Fitting a nanobody to a helix-turn-helix regulator

A surface rich in alanine and leucine gives a binder few polar side chains to grip. The binder must cover small nonpolar groups while also accommodating the exposed backbone and the polar residues around them. This is the problem posed by a site of helices and adjoining loops on a helix-turn-helix transcriptional regulator from Hyphobacterium.

Target sequence: MAQIIRSTEDLGAALRQARRKAGLTQMQVADALGFSHQWISEIESGKPNARIGAILEVAAALNLTLKASSVE

Starting nanobody sequence: QVQLQESGGGLVQAGGSLRLSCKASGIISSFDIVTWYRQAPGKERELVALIARGDRTATVDSVKGRFTISRDNVQNTVYLEMNNLKPEDTAVYYCNANDLRTLTQYWGQGTQVTVSS

In silico complex, binder last:
Amino acid sequence: MAQIIRSTEDLGAALRQARRKAGLTQMQVADALGFSHQWISEIESGKPNARIGAILEVAAALNLTLKASSVE
Amino acid sequence: QVQLQESGGGLVQAGGSLRLSCKASGIISSFDIVTWYRQAPGKERELVALIARGDRTATVDSVKGRFTISRDNVQNTVYLEMNNLKPEDTAVYYCNANDLRTLTQYWGQGTQVTVSS
Repeated sequence: MAQIIRSTEDLGAALRQARRKAGLTQMQVADALGFSHQWISEIESGKPNARIGAILEVAAALNLTLKASSVE
Repeated sequence: QVQLQESGGGLVQAGGSLRLSCKASGIISSFDIVTWYRQAPGKERELVALIARGDRTATVDSVKGRFTISRDNVQNTVYLEMNNLKPEDTAVYYCNANDLRTLTQYWGQGTQVTVSS
């Protein structure tokens, strides 16, 4: 089921859910992608101003697809 | 056009070993993340292990210490070494590669692993 992302908090929750479904800890994701554990924890908690490329890398590692649509 | 081909699956007795291969038609080291997934009948596809740039890896707890993911850039192949196999490891295993520069991912067709008790 697709989630609607309207805030960094919504995005962080989606990433946390995807990580939990994958069965990986925050440290495992951080270590595998070259981020700090603290940074992974912060983005899952809704950190503002994170670089979008880093977010997309985490999403890709967790098989989380982000879709964009216009509602007009 | 990148294609991924898994091989190395088969039937093995519990406690046995297999090595799966994921060979790419392009340069495997150019992908940011390569991941092995598996899907047992009637279950959702689940992540098993991934390898990222710099050969950094993550492995889920259920296979930790038994499965090892690695990459061989000369052979243009990512491997999943599976040791001490258990019946619950029975599944179709899929290779997935992500190229974050183009936001493109590729999937293989899968290879069957069956572990008999």

All structures and changes in binding here are computed, not measured. Numbering is sequential along each chain and follows no antibody scheme.

The starting design, our current lead, uses all three binding loops (CDRs). In CDR1, Ile33 rests against target Leu33, Ala60 and Ala61. In CDR2, Arg56 lies along target Ala32 and Gly34 and hydrogen-bonds to the backbone of Asp31, Ala58 meets target Leu24, and the Thr59 backbone hydrogen-bonds to target Gln28. In CDR3, Asn98, Leu100 and Leu103 contact target Ala60, Glu57 and Leu56, respectively. From the framework, Tyr37 meets target Asn63, and Leu47 covers target Ala22 and Leu24.

Step 1 puts leucine in place of Arg56 and tryptophan in place of Ala58, both in CDR2. With these substitutions, the nanobody is predicted to bind far worse. No reliable complex emerges, so any explanation is an inference: a leucine side chain cannot supply arginine's hydrogen bond to target Asp31, and tryptophan may be too large to sit against target Leu24.

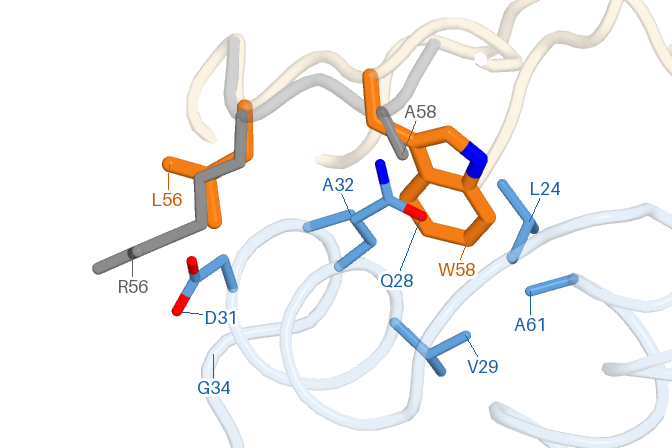
Binder Leu56 and Trp58 near target Leu24, Gln28, Asp31 and Ala32, with old side chains gray, new ones orange and target residues blue. In every panel, a dashed line is a polar contact in that particular model; the description keeps to bonds found in a majority of the models.

Step 2 tries glutamate in place of Ala52 in CDR2 and glycine in place of Asn98 in CDR3. Predicted binding is severely impaired, and the nanobody's position becomes uncertain. Ala52 grazes target Ala32 and Leu33, plausibly poor neighbours for a charge, while glycine removes the side chain that meets target Ala60.

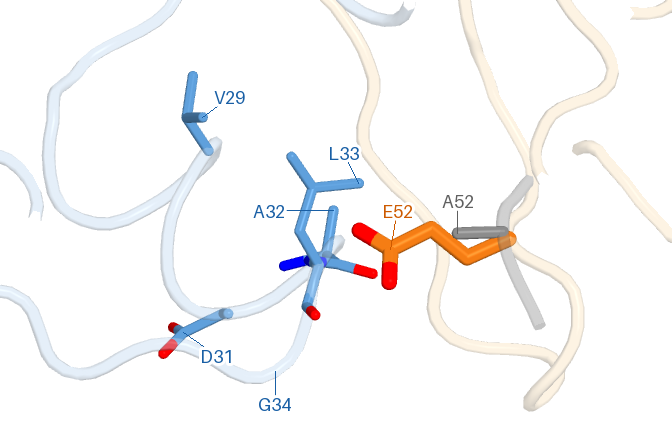
Glutamate in place of binder Ala52, overlaid on the lead's pose near target Asp31, Ala32 and Leu33.

Step 3 introduces phenylalanine in place of Leu50 and valine in place of Ala52, both in CDR2. The prediction is a probable impairment. Leu50 only brushes target Leu24, Ala32 and Ala61, whereas the ring presses on both alanines; valine stays as marginal as Ala52. However, binder Leu47 leaves target Leu24 and binder Leu103 leaves target Leu56, suggesting that closer local packing disturbs the fit elsewhere.

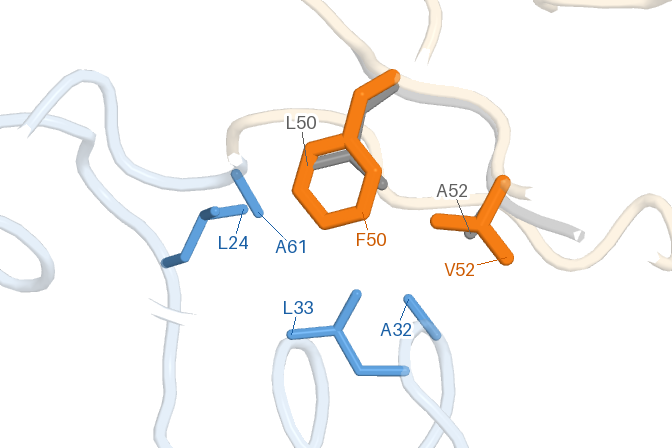
The binder's new Phe50 and Val52 beside target Leu24, Ala32, Leu33 and Ala61.

Step 4 has threonine in place of Ile33 in CDR1 and lysine in place of Ala58 in CDR2. The expected effect is much weaker binding, with no dependable structure to inspect. Threonine would bring a hydroxyl to the nonpolar patch of target Leu33, Ala60 and Ala61, and lysine a long, charged chain to target Leu24. Either could be costly.

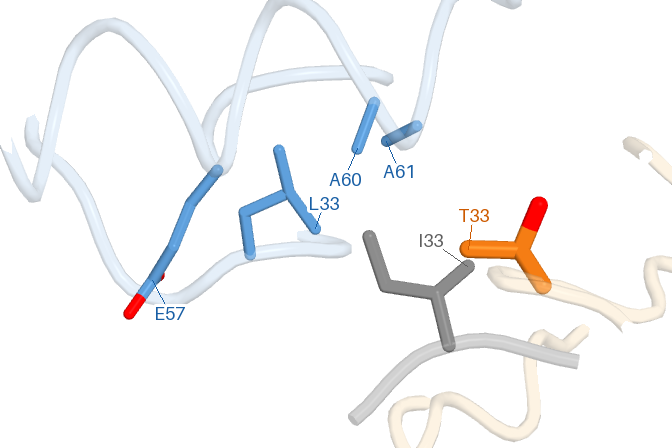
Threonine in place of binder Ile33, with target Leu33, Glu57, Ala60 and Ala61.

Step 5 sets isoleucine in place of Thr57 and histidine in place of Ala58 in CDR2. Modelled recognition of the target is far poorer than in the current lead, and the docking is unresolved. Thr57 merely skims target Ala32, so crowding by histidine near target Leu24 is one explanation, although isoleucine may contribute.

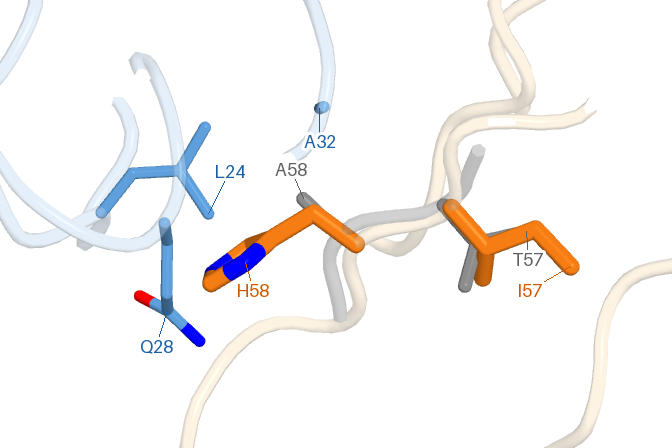
The binder's new Ile57 and His58, overlaid on the lead's pose beside target Leu24, Gln28 and Ala32.

Step 6 combines valine in place of binder Ile33 with glutamate in place of Ala52. So altered, the nanobody is expected to bind far worse, and it cannot be placed with confidence. Valine stays nonpolar but has less reach toward target Leu33, Ala60 and Ala61. Glutamate may again pay for shedding water beside target Ala32 and Leu33.

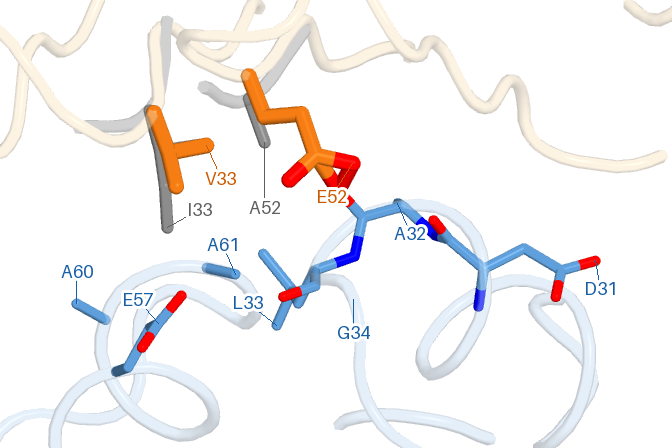
The binder's new Val33 and Glu52 near target Ala32, Leu33, Ala60 and Ala61.

Step 7 puts tyrosine in place of Ala52 and proline in place of Arg56 in CDR2. This variant's computed binding is greatly impaired, with no trustworthy arrangement of the chains. Tyrosine may crowd target Ala32 and Leu33, while proline restricts the loop and cannot replace the hydrogen bond to target Asp31.

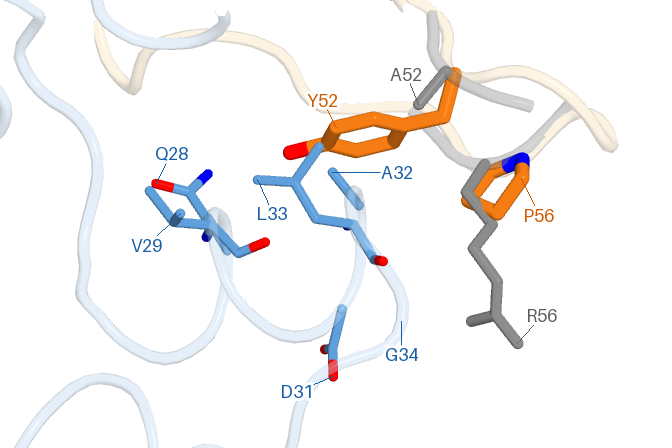
The binder's new Tyr52 and Pro56, overlaid on the lead's pose near target Asp31, Ala32, Leu33 and Gly34.

Step 8 changes CDR3, with tyrosine in place of Asn98 and proline in place of Leu100. A loss of binding is predicted. Tyrosine contacts target Ala60 as asparagine does, but proline gives up leucine's contact with target Glu57, and binder Ile33 slips off target Ala60. These losses may outweigh a new hydrogen bond from binder Arg53 to the backbone of target Leu33.

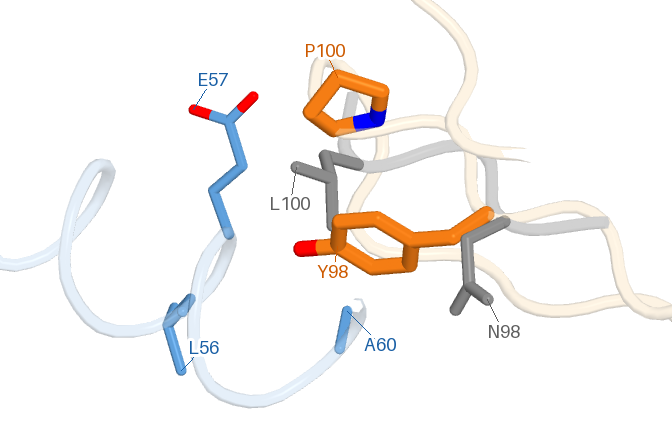
The binder's new Tyr98 and Pro100 with target Leu56, Glu57 and Ala60.

Step 9 tries tryptophan in place of Asn98 and serine in place of Thr104, also in CDR3. The expected effect is stronger binding. Tryptophan keeps the contact with target Ala60 and adds a hydrogen bond to its backbone, consistent with the indole NH donating to a carbonyl. Neither residue at binder position 104 steadily touches the target, so tryptophan is the likelier cause, though it is not tested alone. Both substitutions pass into the current lead.

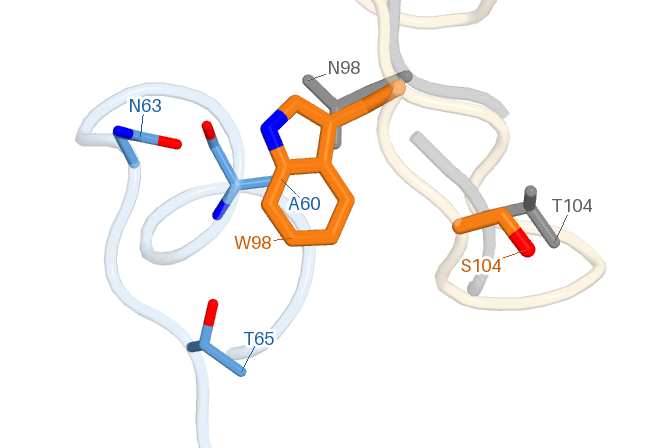
The binder's new Trp98 and Ser104 with target Ala60, Asn63 and Thr65.

Step 10 introduces glutamine in place of Arg56 and leucine in place of Ala58 in CDR2. Predicted recognition falls far below that of the current lead. Glutamine still meets target Ala32, but hydrogen-bonds to the backbone of Gly34 instead of Asp31. Leucine presses on target Leu24, Gln28 and Ala32, which Ala58 only grazes in this lead. Meanwhile binder Leu47 loses target Leu24, and binder Thr59 its bond to target Gln28, as though added bulk wedges the surfaces apart.

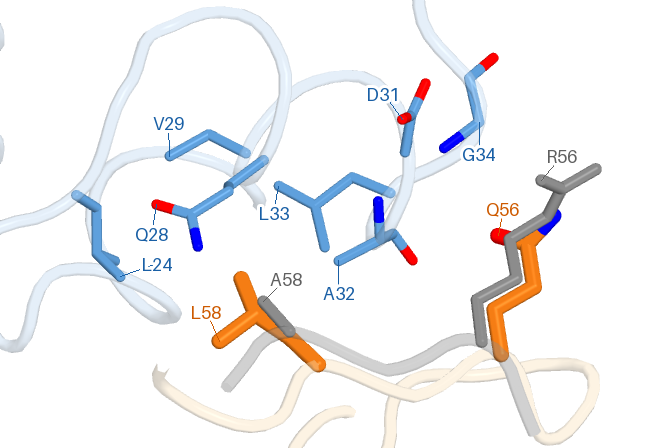
The binder's new Gln56 and Leu58 beside target Leu24, Gln28, Asp31, Ala32 and Gly34.

Step 11 has leucine in place of binder Thr57 and tyrosine in place of Ala58. With this pair, the nanobody is predicted to bind far worse and finds no convincing orientation. Both original residues touch the target only lightly, but light contact need not mean room for a ring beside target Leu24, Gln28 and Ala32.

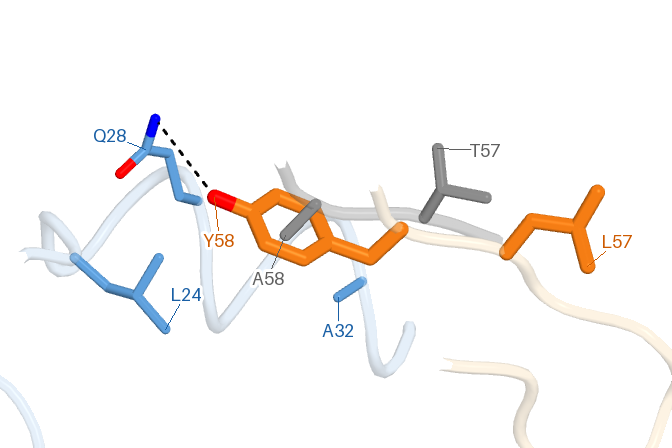
The binder's new Leu57 and Tyr58 with target Leu24, Gln28 and Ala32.

Step 12 sets methionine in place of Arg56 and tryptophan in place of Thr59 in CDR2. Modelled binding is badly impaired, and the geometry is uncertain. Methionine offers length without arginine's donors for target Asp31. Thr59 bonds to target Gln28 through its backbone, which tryptophan retains but might displace.

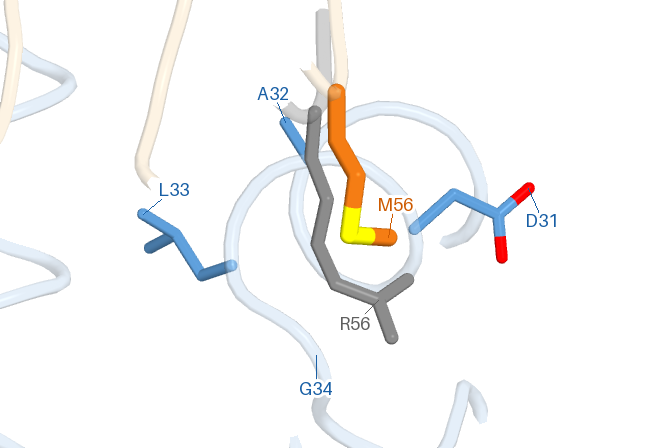
Methionine in place of binder Arg56, with target Asp31, Ala32, Leu33 and Gly34.

Step 13 pairs tyrosine in place of binder Ala58 with asparagine in place of Thr59. The prediction is a large impairment, without a reliable complex. A ring crowding target Leu24, Gln28 and Ala32 would fit the earlier results, though asparagine could also unsettle the backbone bond to target Gln28.

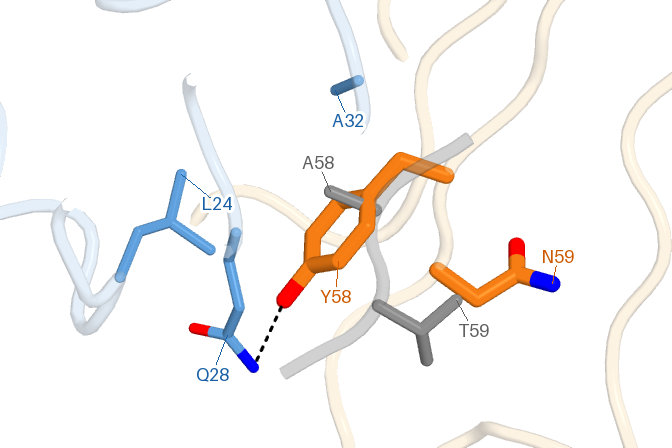
The binder's new Tyr58 and Asn59 with target Leu24, Gln28 and Ala32.

Step 14 puts methionine in place of Leu103 and tyrosine in place of Gln105 in CDR3. Binding is expected to get stronger. Methionine preserves the contact with target Leu56. Where glutamine only skims target Asn63 and Thr65, tyrosine rests against Thr65, and binder Trp98 now also reaches that threonine and hydrogen-bonds to target Asn63. The aromatic residues may support each other, although methionine's share is unknown. Both substitutions join the current lead.

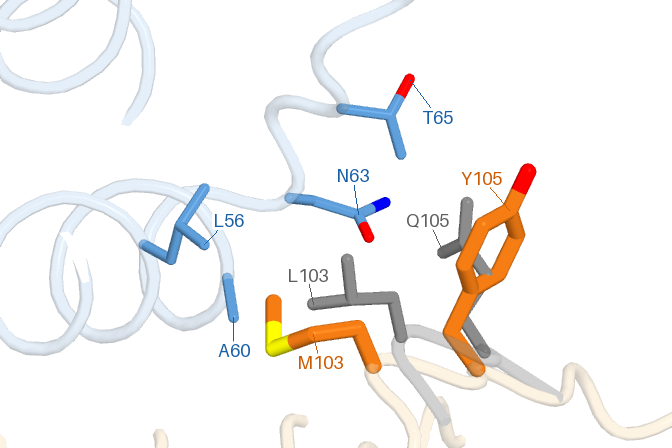
The binder's new Met103 and Tyr105 with target Leu56, Ala60, Asn63 and Thr65.

Step 15 tries leucine in place of Thr57 in CDR2 and phenylalanine in place of Tyr105 in CDR3. Predicted recognition is about equal to that of the current lead, which is retained. Leucine grazes target Ala32 as threonine does, and phenylalanine still covers target Thr65, so the tyrosine hydroxyl seems dispensable. The apparent tolerance of Leu57 also points to Tyr58 as the difficulty in step 11.

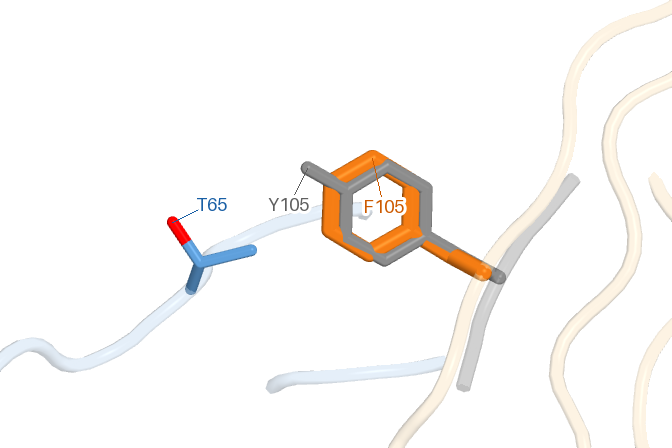
Phenylalanine in place of binder Tyr105, beside target Thr65.

Step 16 introduces glutamate in place of Gly54 in CDR2 and arginine in place of Asp99 in CDR3. With these changes, the nanobody is predicted to bind better. Neither position makes steady contact with the target before or after, so their contacts do not explain the gain. Elsewhere, binder Ala58 settles against target Gln28 and binder Trp98 against target Asn63, perhaps through a shift in loop shape. The current lead takes both substitutions.

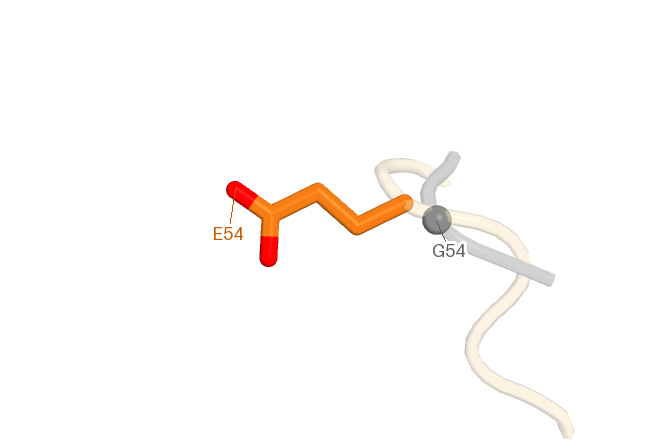
Glutamate in place of binder Gly54, with no target residue near enough to draw.

Step 17 has isoleucine in place of Leu50 in CDR2 and phenylalanine in place of Trp98 in CDR3. Computed binding is severely impaired. Phenylalanine still meets target Ala60 but lacks a side-chain donor, and the hydrogen bonds and the packing against target Asn63 and Thr65 disappear. Binder Leu100 also leaves target Glu57. New packing by binder Ile50, Ile33 and Tyr105, against target Ala61, Glu57 and Ala60 respectively, apparently cannot compensate.

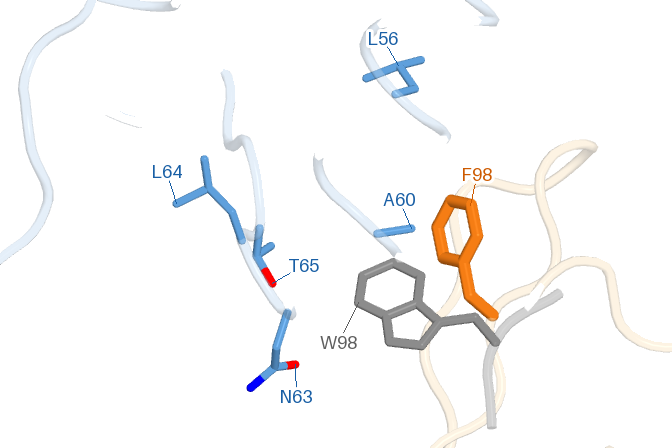
Phenylalanine in place of binder Trp98, with target Ala60, Asn63 and Thr65.

Step 18 sets serine in place of Leu50 and isoleucine in place of Thr57 in CDR2. A large loss of binding is predicted, and no bound arrangement is credible. Although Leu50 only brushes target Leu24, Ala32 and Ala61, it may shelter that nonpolar surface as serine cannot. Isoleucine, near target Ala32, may share the blame.

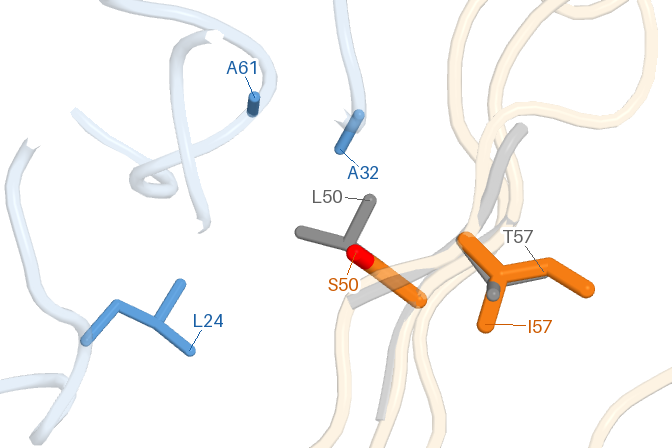
The binder's new Ser50 and Ile57, overlaid on the lead's pose near target Leu24, Ala32 and Ala61.

Step 19 combines serine in place of Thr59 in CDR2 with threonine in place of Trp98 in CDR3. The expected effect is much weaker binding. Serine keeps the backbone hydrogen bond to target Gln28. Threonine, however, reduces tryptophan's network to a faint touch on target Ala60, and binder Tyr105 loses target Thr65, making removal of the indole the likelier cause.

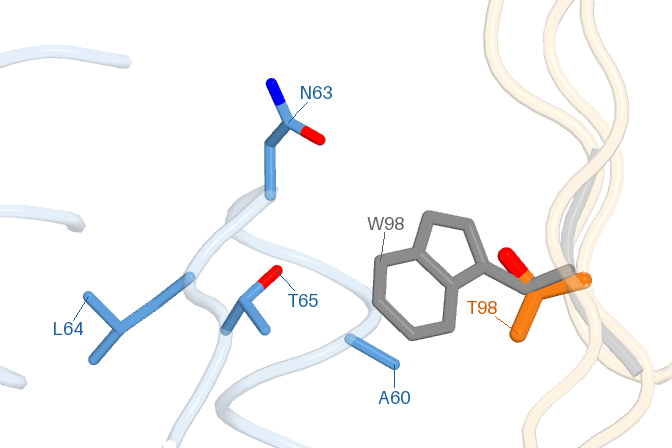
Threonine in place of binder Trp98, with target Ala60, Asn63 and Thr65.

The best design is therefore the lead from step 16, which carries Glu54, Trp98, Arg99, Met103, Ser104 and Tyr105. It is predicted to bind far better than the starting nanobody, through a confidently modelled interface.

Final sequence: QVQLQESGGGLVQAGGSLRLSCKASGIISSFDIVTWYRQAPGKERELVALIAREDRTATVDSVKGRFTISRDNVQNTVYLEMNNLKPEDTAVYYCNAWRLRTMSYYWGQGTQVTVSS

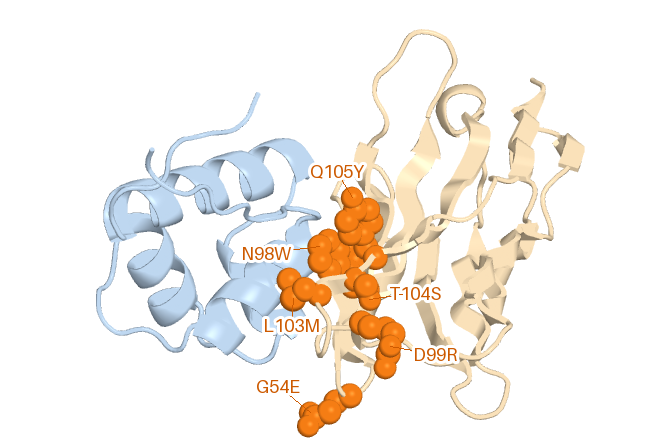
The whole final complex, with the target pale blue, the binder pale orange and side chains that differ from the start as orange spheres.

Against this target, the predictions favor nonpolar packing combined with hydrogen bonds to the backbone. In CDR3, that means tryptophan at 98, whose broad, hydrogen-bonding side chain spans target Ala60, Asn63 and Thr65, and tyrosine or phenylalanine at 105 against target Thr65. Leucine at 100 meets target Glu57, and a nonpolar chain at 103 covers target Leu56. Binder Glu54 and Arg99 are favored as a pair, for reasons that remain unclear.

In CDR2, the predictions favor arginine at 56 to reach the backbone of target Asp31, small alanines at 52 and 58, leucine at 50, and a backbone at 59 positioned to bond with target Gln28. Binder Ile33, Tyr37 and Leu47 supply further packing. In the final model, binder Arg53 also bonds to the backbone of target Leu33 and forms a salt bridge with target Glu57, while framework Asp61 hydrogen-bonds to target Gln28.

The changes to avoid in the binder are bulk or charge at 52 and 58, smaller side chains at 33, and replacement of Leu50, Arg56 or Trp98. Each warning rests on paired substitutions, so it is firmest where it recurs with different partners, as at 56 and 58.